Student: The target is a bacterial DUF1844 domain-containing protein: MVEGKSNQESKVYTQTFLGLVQSIAAAGMAQLGKMANPVTGKVEKNLEQAQSSIAMLEMLKAKTKSNLDKNEETVLDTVLTNLRLNFVEEAKKSQEKPSKSEDTKKEPAKEKDAKSEQG

The starting design is a 65-residue minibinder: DEIEKIIKAFANELEFMRAFYGKEIKETGGDPKVVKRVTRILKAFVDLFKDVIEDLLKEEEKKNN

Structure prediction before any mutation:
């Protein structure tokens, strides 16, 4: 058991790396509206910030290339896949919901529409 | 500016991490082991930020040269 210091340093690096990944991923999920933002206490969506969180993890992956063990790489890839899927899902909803939300513009058009269809 | 967007993104993330881990520190009564772990994670995040900014500044320098 002469390897304790070296093994302990590796364990600390892994714990730190996974903690960093987890916190960026948590921020991304909060920004996708999947959990409450601990800063505001609200469930809010900010797709631009969510995209930035994904980009941070991509940058982290690039800068740690060749330095990750199997577990670290798997966790990071899994987190990225999950965030990307949720981002696409929320981007899709945002695109659909703004189109339907423009029904407030249709209130004036509704008045026009009523006139036109009477004719 | 792209560098300004990246700085804002890191600042927002740091604020999130502070609140996220601040809750854990509070719930554990400021356990020194938890504080030490969180400190290492925050330092690692700062290191990532510095490395990203250095790369972006090198790219900006190439554009201007």
């Amino acid at each position: 058991m002469v390897e304790g210091k070296s093994n302990q340093e590796s364990k600390v690096y892994t714990q730190t790396f996974l903690g960093l990944v987890q916190s960026i991923a948590a921020a991304g999920m909060a920004q996708l509206g999947k959990m409450a933002n601990p800063v505001t206490g609200k469930v809010e969506k900010n797709l631009e910030q969510a995209q930035s969180s994904i980009a941070m993890l991509e940058m982290l992956k690039a800068k740690t290339k060749s330095n990750l063990d199997k577990n670290e790489e798997t966790v990071l890839d899994t987190v990225l896949t999950n965030l990307r899927l949720n981002f696409v899902e929320e981007a899709k909803k945002s695109q659909e919901k703004p189109s339907k939300s423009e029904d407030t513009k249709k209130e004036p058009a509704k008045e026009k529409d009523a006139k036109s269809e009477q004719g | 500016d792209e560098i300004e967007k990246i700085i804002k993104a890191f600042a927002n993330e740091l604020e999130f991490m502070r609140a996220f881990y601040g809750k854990e520190i509070k719930e554990t009564g400021g356990d020194p082991k938890v504080v030490k772990r969180v400190t290492r994670i925050l330092k690692a995040f700062v290191d990532l930020f510095k490395d990203v900014i250095e790369d972006l500044l090198k790219e900006e320098e190439k554009k201007n040269n």

Where do they meet?

Tutor: Two binder helices cover a helical target surface that includes Val12, Leu20, Ser23, Ile24, Met56 and Lys63, and reach a target loop at Pro38 and Val39. All structures and binding effects here, however plausible, are computed rather than measured. Each variant adds mutations to the template, the best binder so far, and is compared with it.

Student: In binder helix 2, Phe45 rests against target Leu20 and Ile24, and Asp51 forms a salt bridge with target Lys63. What happens to binding with Phe45Met + Asp51His?

Tutor: It probably deteriorates. Methionine keeps both partners and adds target Met56, while histidine touches Lys63 without the bridge. A flexible chain may fill this hydrophobic patch less well than a ring.

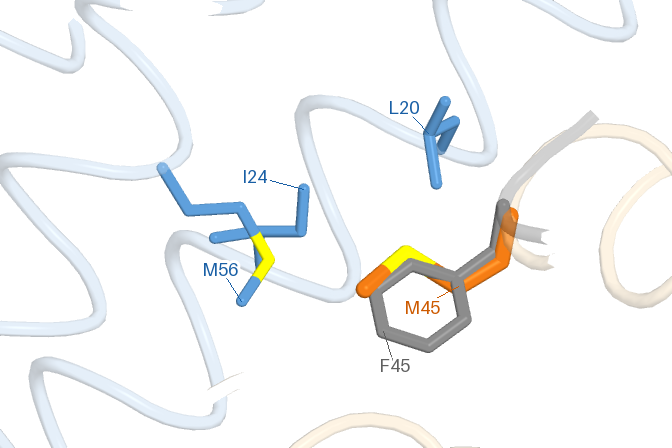
Phe45Met near target Leu20, Ile24 and Met56, with the old side chain gray, the new orange and target residues blue. In every panel, a dashed line is a polar contact in that particular model; a bond that most other predictions lack is treated as absent in the text.

Student: Binder Glu13, in helix 1, touches target Ile24 and Met56 and hydrogen-bonds to the Ile24 backbone. Arg40, in helix 2, meets target Val12. What's the outcome of Glu13Asn + Arg40Lys?

Tutor: A predicted reduction in binding. Lysine retains its partner, but asparagine gives up target Ile24 and bonds to Ser53, and binder Phe20 loses target Ala26. The shorter side chain at 13 may lack reach.

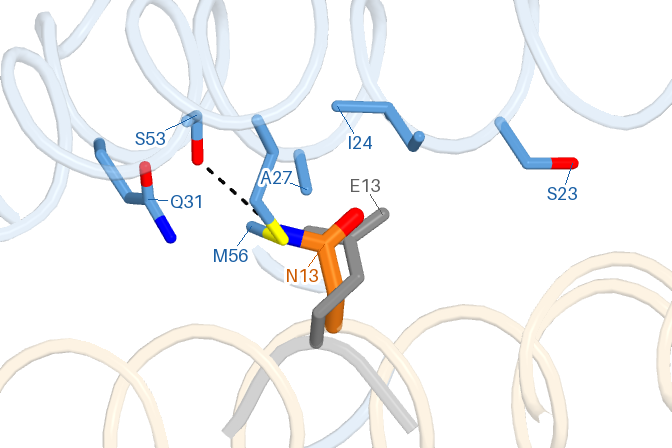
Glu13Asn beside target Ile24, Ser53 and Met56.

Student: Binder Phe10, in helix 1, leans on target Met56. Is Phe10Asn + Arg40Ala likely to be harmful?

Tutor: Yes, likely very harmful. Asparagine only grazes target Met56, and alanine hardly reaches target Thr16. Shrinking both side chains presumably buries less surface.

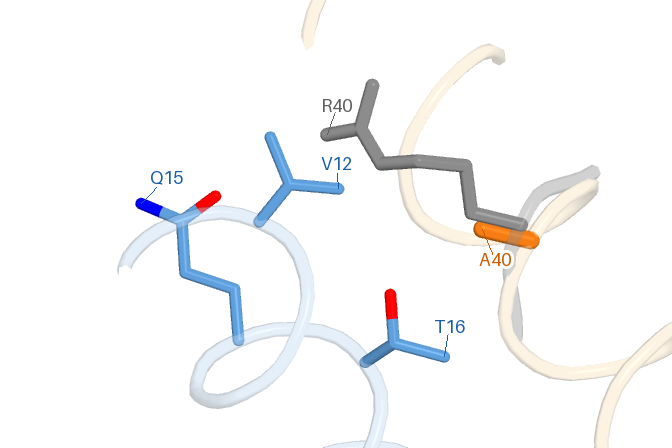
Arg40Ala near target Val12 and Thr16.

Student: Binder Phe20, in helix 1, contacts target Ala26. What does Glu13Gln + Phe20Met do to the strength of the complex?

Tutor: It is predicted to strengthen it, and this variant becomes the template. Glutamine stays against target Ile24 and Met56 and bonds to the backbone of Ser23, a residue methionine also touches. Binder Tyr21 switches its hydrogen bond from target Gly19 to Ser23. A neutral amide with glutamate's reach may suit these nonpolar neighbors, though either mutation could be responsible.

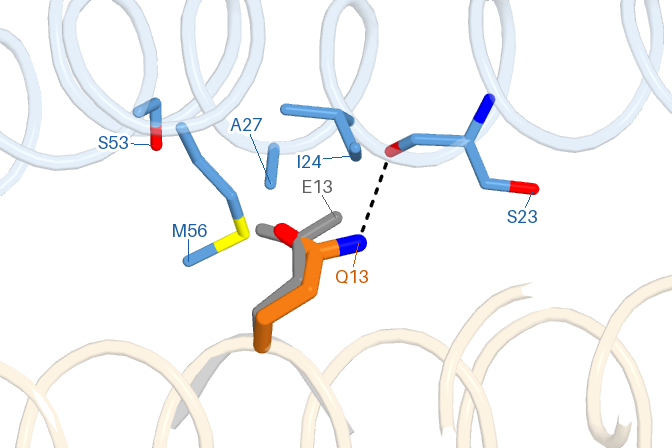
Glu13Gln among target Ser23, Ile24 and Met56.

Student: Binder Arg37, in helix 2, has no lasting partner, while Asp51 lies against target Lys63. What happens with Arg37Tyr + Asp51Ile?

Tutor: Binding probably stays level, so the template stands. Tyrosine skims target Gln15 and Gly19, and isoleucine still meets Lys63, suggesting that position 51 can do without a charge.

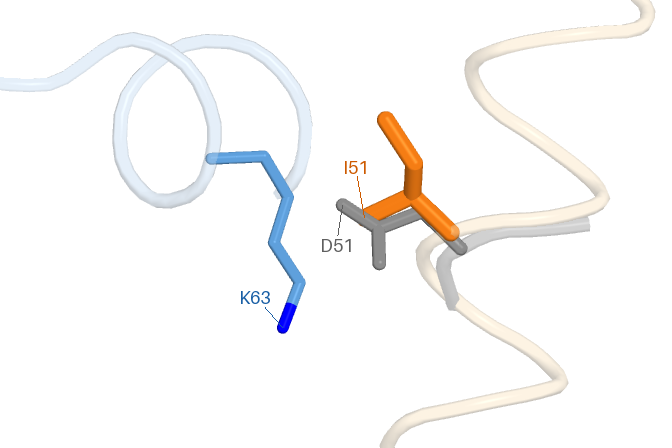
Asp51Ile beside target Lys63.

Student: The binder's terminal Asp1 makes no regular contact, and Ala9, in helix 1, scarcely reaches target Ser52 and Met56. What's the outcome of Asp1Ser + Ala9Met?

Tutor: A predicted improvement, and both mutations join the template. Serine remains unengaged, but methionine settles against target Ser52 and Met56. It plausibly fills space that alanine leaves empty, although it isn't tested alone.

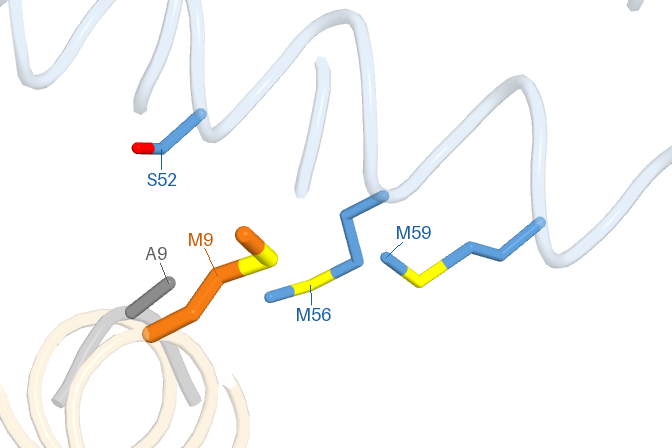
Ala9Met near target Ser52, Met56 and Met59.

Student: Binder Gln13 and Met20 both engage target Ser23. Is Gln13Tyr + Met20Leu likely to hurt?

Tutor: Yes, probably severely. Tyrosine contacts target Ile24, Ala27 and Met56 and bonds to Ser53, while leucine just brushes target Pro38. Both positions lose Ser23, which may matter more than the added contacts.

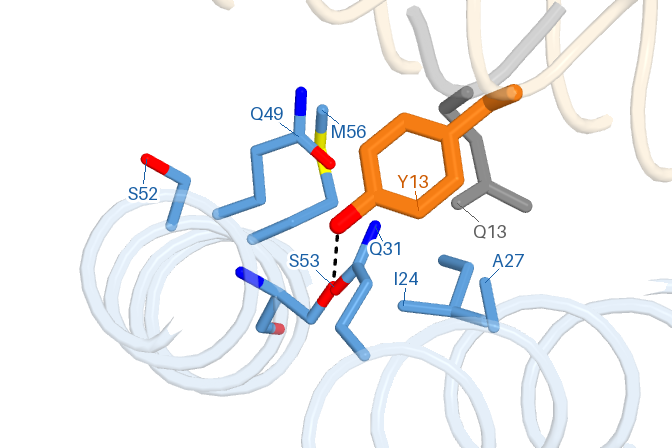
Gln13Tyr among target Ile24, Ala27, Ser53 and Met56.

Student: In binder helix 1, Ala19 sits against target Pro38 and Val39, and Tyr21 bonds to target Ser23. What does Ala19Gln + Tyr21Lys do to the complex?

Tutor: It is expected to weaken it greatly. Lysine keeps the bond, but glutamine loses Pro38. Binder Gln13, Glu15 and Phe16 also lose contacts, suggesting a poorer fit along the helix.

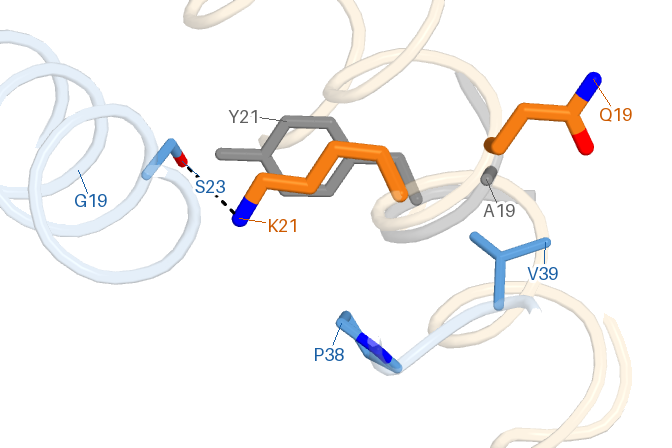
Ala19Gln + Tyr21Lys with target Ser23, Pro38 and Val39.

Student: Binder Phe16, in helix 1, nestles among target Ala26, Ala27, Ala30 and Pro38. What happens with Phe16Asp + Arg40Gln?

Tutor: Binding probably deteriorates sharply. The binder shifts, and the new side chains only graze target Gln31 and Thr16, respectively. A small, charged group seems a poor replacement for a ring in this nonpolar hollow.

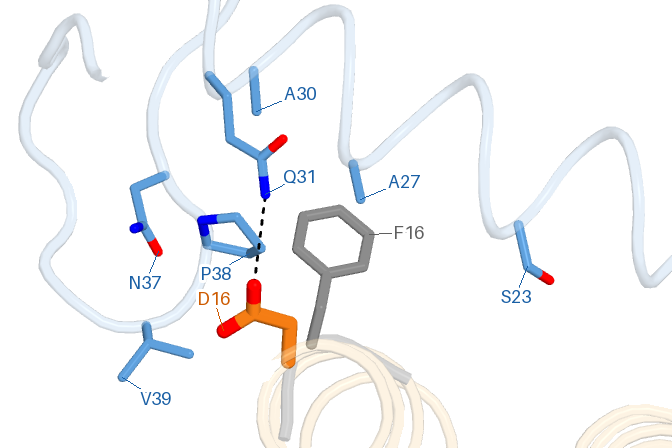
Phe16Asp near target Ala27, Ala30, Gln31 and Pro38.

Student: Binder Asp55, in helix 2, forms a salt bridge with target Lys63. What's the outcome of Tyr21Phe + Asp55Met?

Tutor: A reduction in computed binding. Lacking the hydroxyl, phenylalanine cannot hydrogen-bond to target Ser23, and methionine finds no stable partner. The lost polar contacts may account for it.

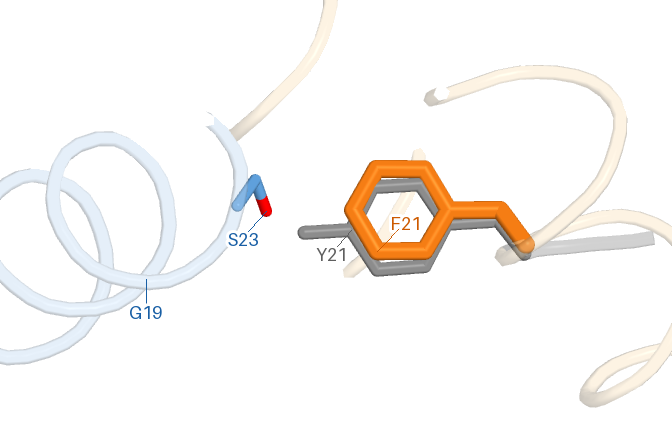
Tyr21Phe beside target Gly19 and Ser23.

Student: Binder Gln13 spans target Ser23, Ile24 and Met56, and Asp51 pairs with target Lys63. Is Gln13Pro + Asp51Glu harmful?

Tutor: Likely so. Proline keeps only Met56 and glutamate forms no salt bridge, although binder Asn12 gains bonds to target Gln31 and Gln49. Proline lacks glutamine's reach and may also strain the helix.

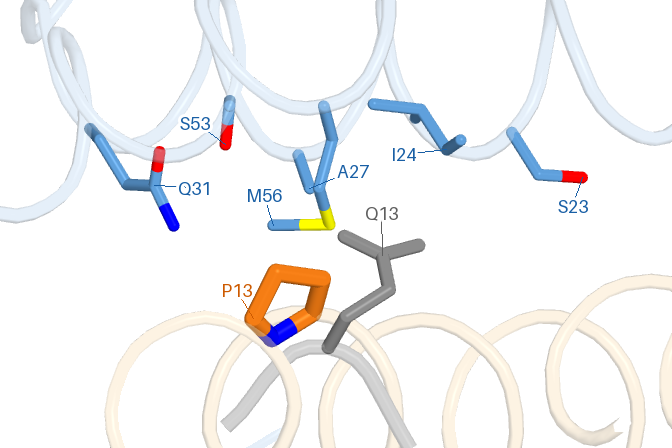
Gln13Pro near target Ser23, Ile24 and Met56.

Student: Binder Met9 touches target Ser52 and Met56, and Asp55 bridges to target Lys63. What does Met9Phe + Asp55Glu do to the complex?

Tutor: It weakens it markedly, by prediction. Glutamate preserves the bridge, but phenylalanine keeps only Ser52, and binder Asp51 loses its packing against Lys63. A rigid ring may fit beside Met56 less easily than a flexible chain.

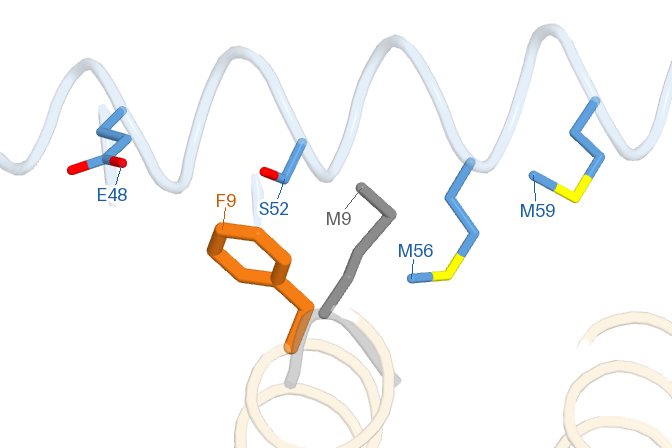
Met9Phe beside target Ser52 and Met56.

Student: Binder Ile41, in helix 2, covers target Thr16, Gly19 and Leu20, while Phe16 occupies the alanine-lined hollow. What happens with Phe16Tyr + Ile41Ala?

Tutor: Binding probably declines. Tyrosine bonds to target Asn37 and Gln49 but leaves Ala26 and Ala30, and alanine makes only glancing contact. The new hydrogen bonds apparently don't repay the lost packing.

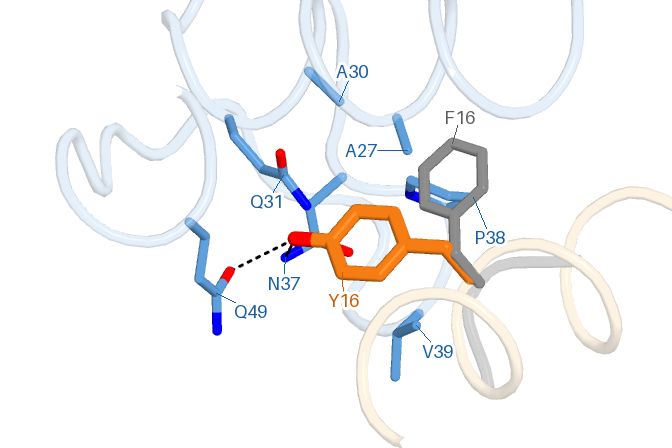
Phe16Tyr among target Ala27, Asn37, Pro38 and Gln49.

Student: Binder Phe10 now meets target Met56 and Met59, and Arg40 still meets target Val12. What's the outcome of Phe10Leu + Arg40Val?

Tutor: A large predicted reduction. Leucine hardly reaches Met56, and valine contacts target Thr16 instead of Val12. Hydrophobicity without sufficient size seems inadequate at one or both positions.

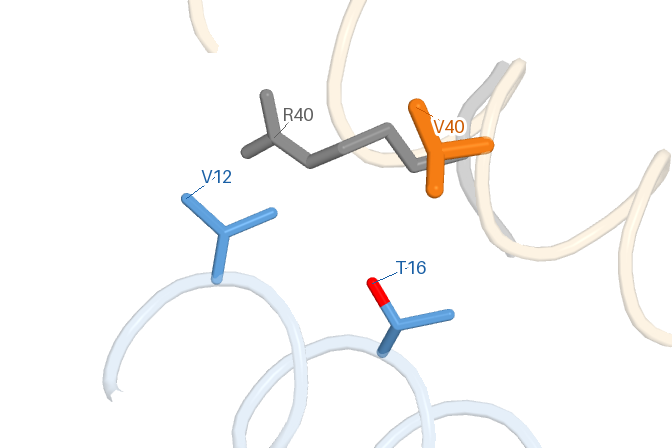
Arg40Val near target Val12 and Thr16.

Student: With binder Ala19 against the target loop and Asp55 paired with target Lys63, is Ala19Thr + Asp55Pro harmful?

Tutor: No, likely neutral, and the template stays. Threonine keeps target Pro38 and Val39, while proline merely brushes Lys63. That salt bridge appears dispensable, which points to the missing hydroxyl in the earlier Tyr21Phe variant.

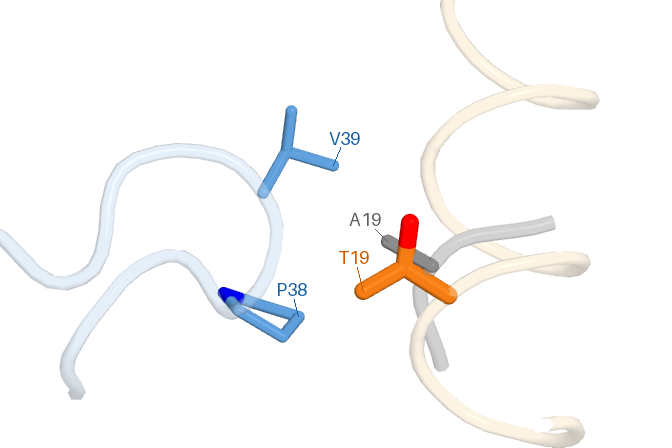
Ala19Thr beside target Pro38 and Val39.

Student: What does Arg40Phe + Asp51Ala do, replacing side chains that touch target Val12 and Lys63?

Tutor: Nothing notable is predicted, so neither is kept. Phenylalanine covers target Val12 and Thr16, and alanine touches Lys63 without a bridge. Reach may count for more than charge at binder position 40.

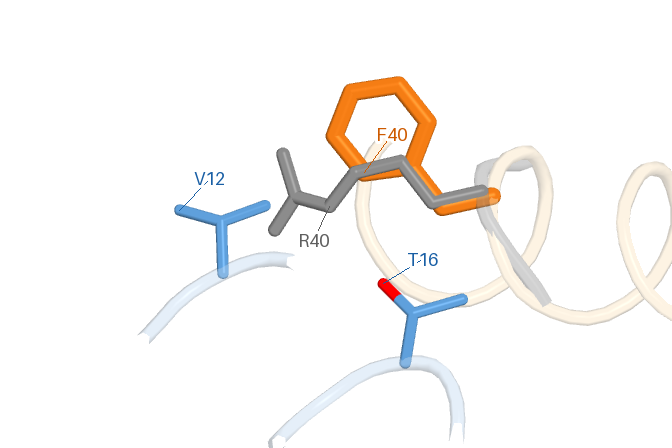
Arg40Phe near target Val12 and Thr16.

Student: With binder Phe16 in its hollow and Tyr21 bonded to target Ser23, what happens with Phe16Ile + Tyr21Trp?

Tutor: Binding probably deteriorates. Tryptophan keeps the bond, but isoleucine loses target Ala26 and Ala30 while gaining Gln31, and binder Gln13 trades its Ser23 bond for target Ser53. A branched side chain may fill the hollow less fully.

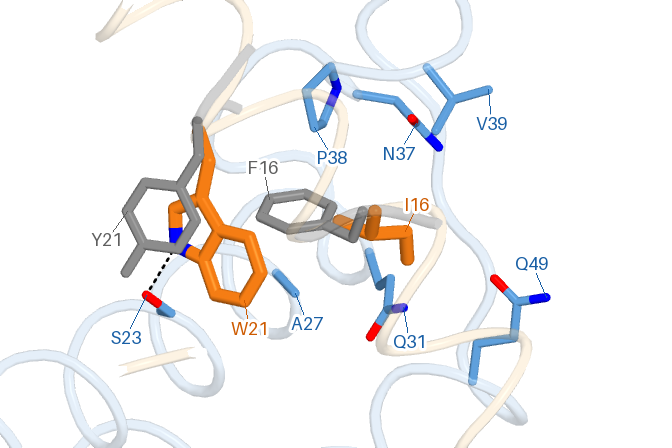
Phe16Ile + Tyr21Trp with target Ser23, Ala27, Gln31 and Pro38.

Student: Which design comes out best?

Tutor: The one carrying Asp1Ser + Ala9Met + Glu13Gln + Phe20Met, which has a confidently modelled interface and is predicted to bind far better than the start: SEIEKIIKMFANQLEFMRAMYGKEIKETGGDPKVVKRVTRILKAFVDLFKDVIEDLLKEEEKKNN

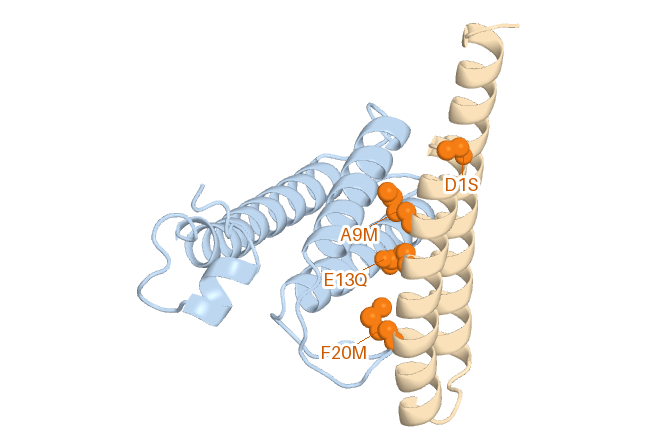
The final complex, with the target pale blue, the binder pale orange and the mutated side chains as orange spheres.

Student: What does this target want from a binder?

Tutor: Mutations come in pairs here, so individual preferences are inferences. On binder helix 1, the predictions favor flexible Met9 and aromatic Phe10 over target Met56, Phe16 in the alanine-lined hollow, and a small residue at 19 against the loop. Binder Gln13, Met20 and Tyr21 gather around target Ser23, with the amide and hydroxyl supplying hydrogen bonds.

On binder helix 2, they favor hydrophobic Ile41 and Phe45 around target Leu20, and a large side chain at 40 that reaches target Val12. Either salt bridge to target Lys63 seems individually expendable. They argue against shrinking the hydrophobic anchors, putting charge at binder position 16, placing rings at 9 or 13, and trading established packing for new hydrogen bonds.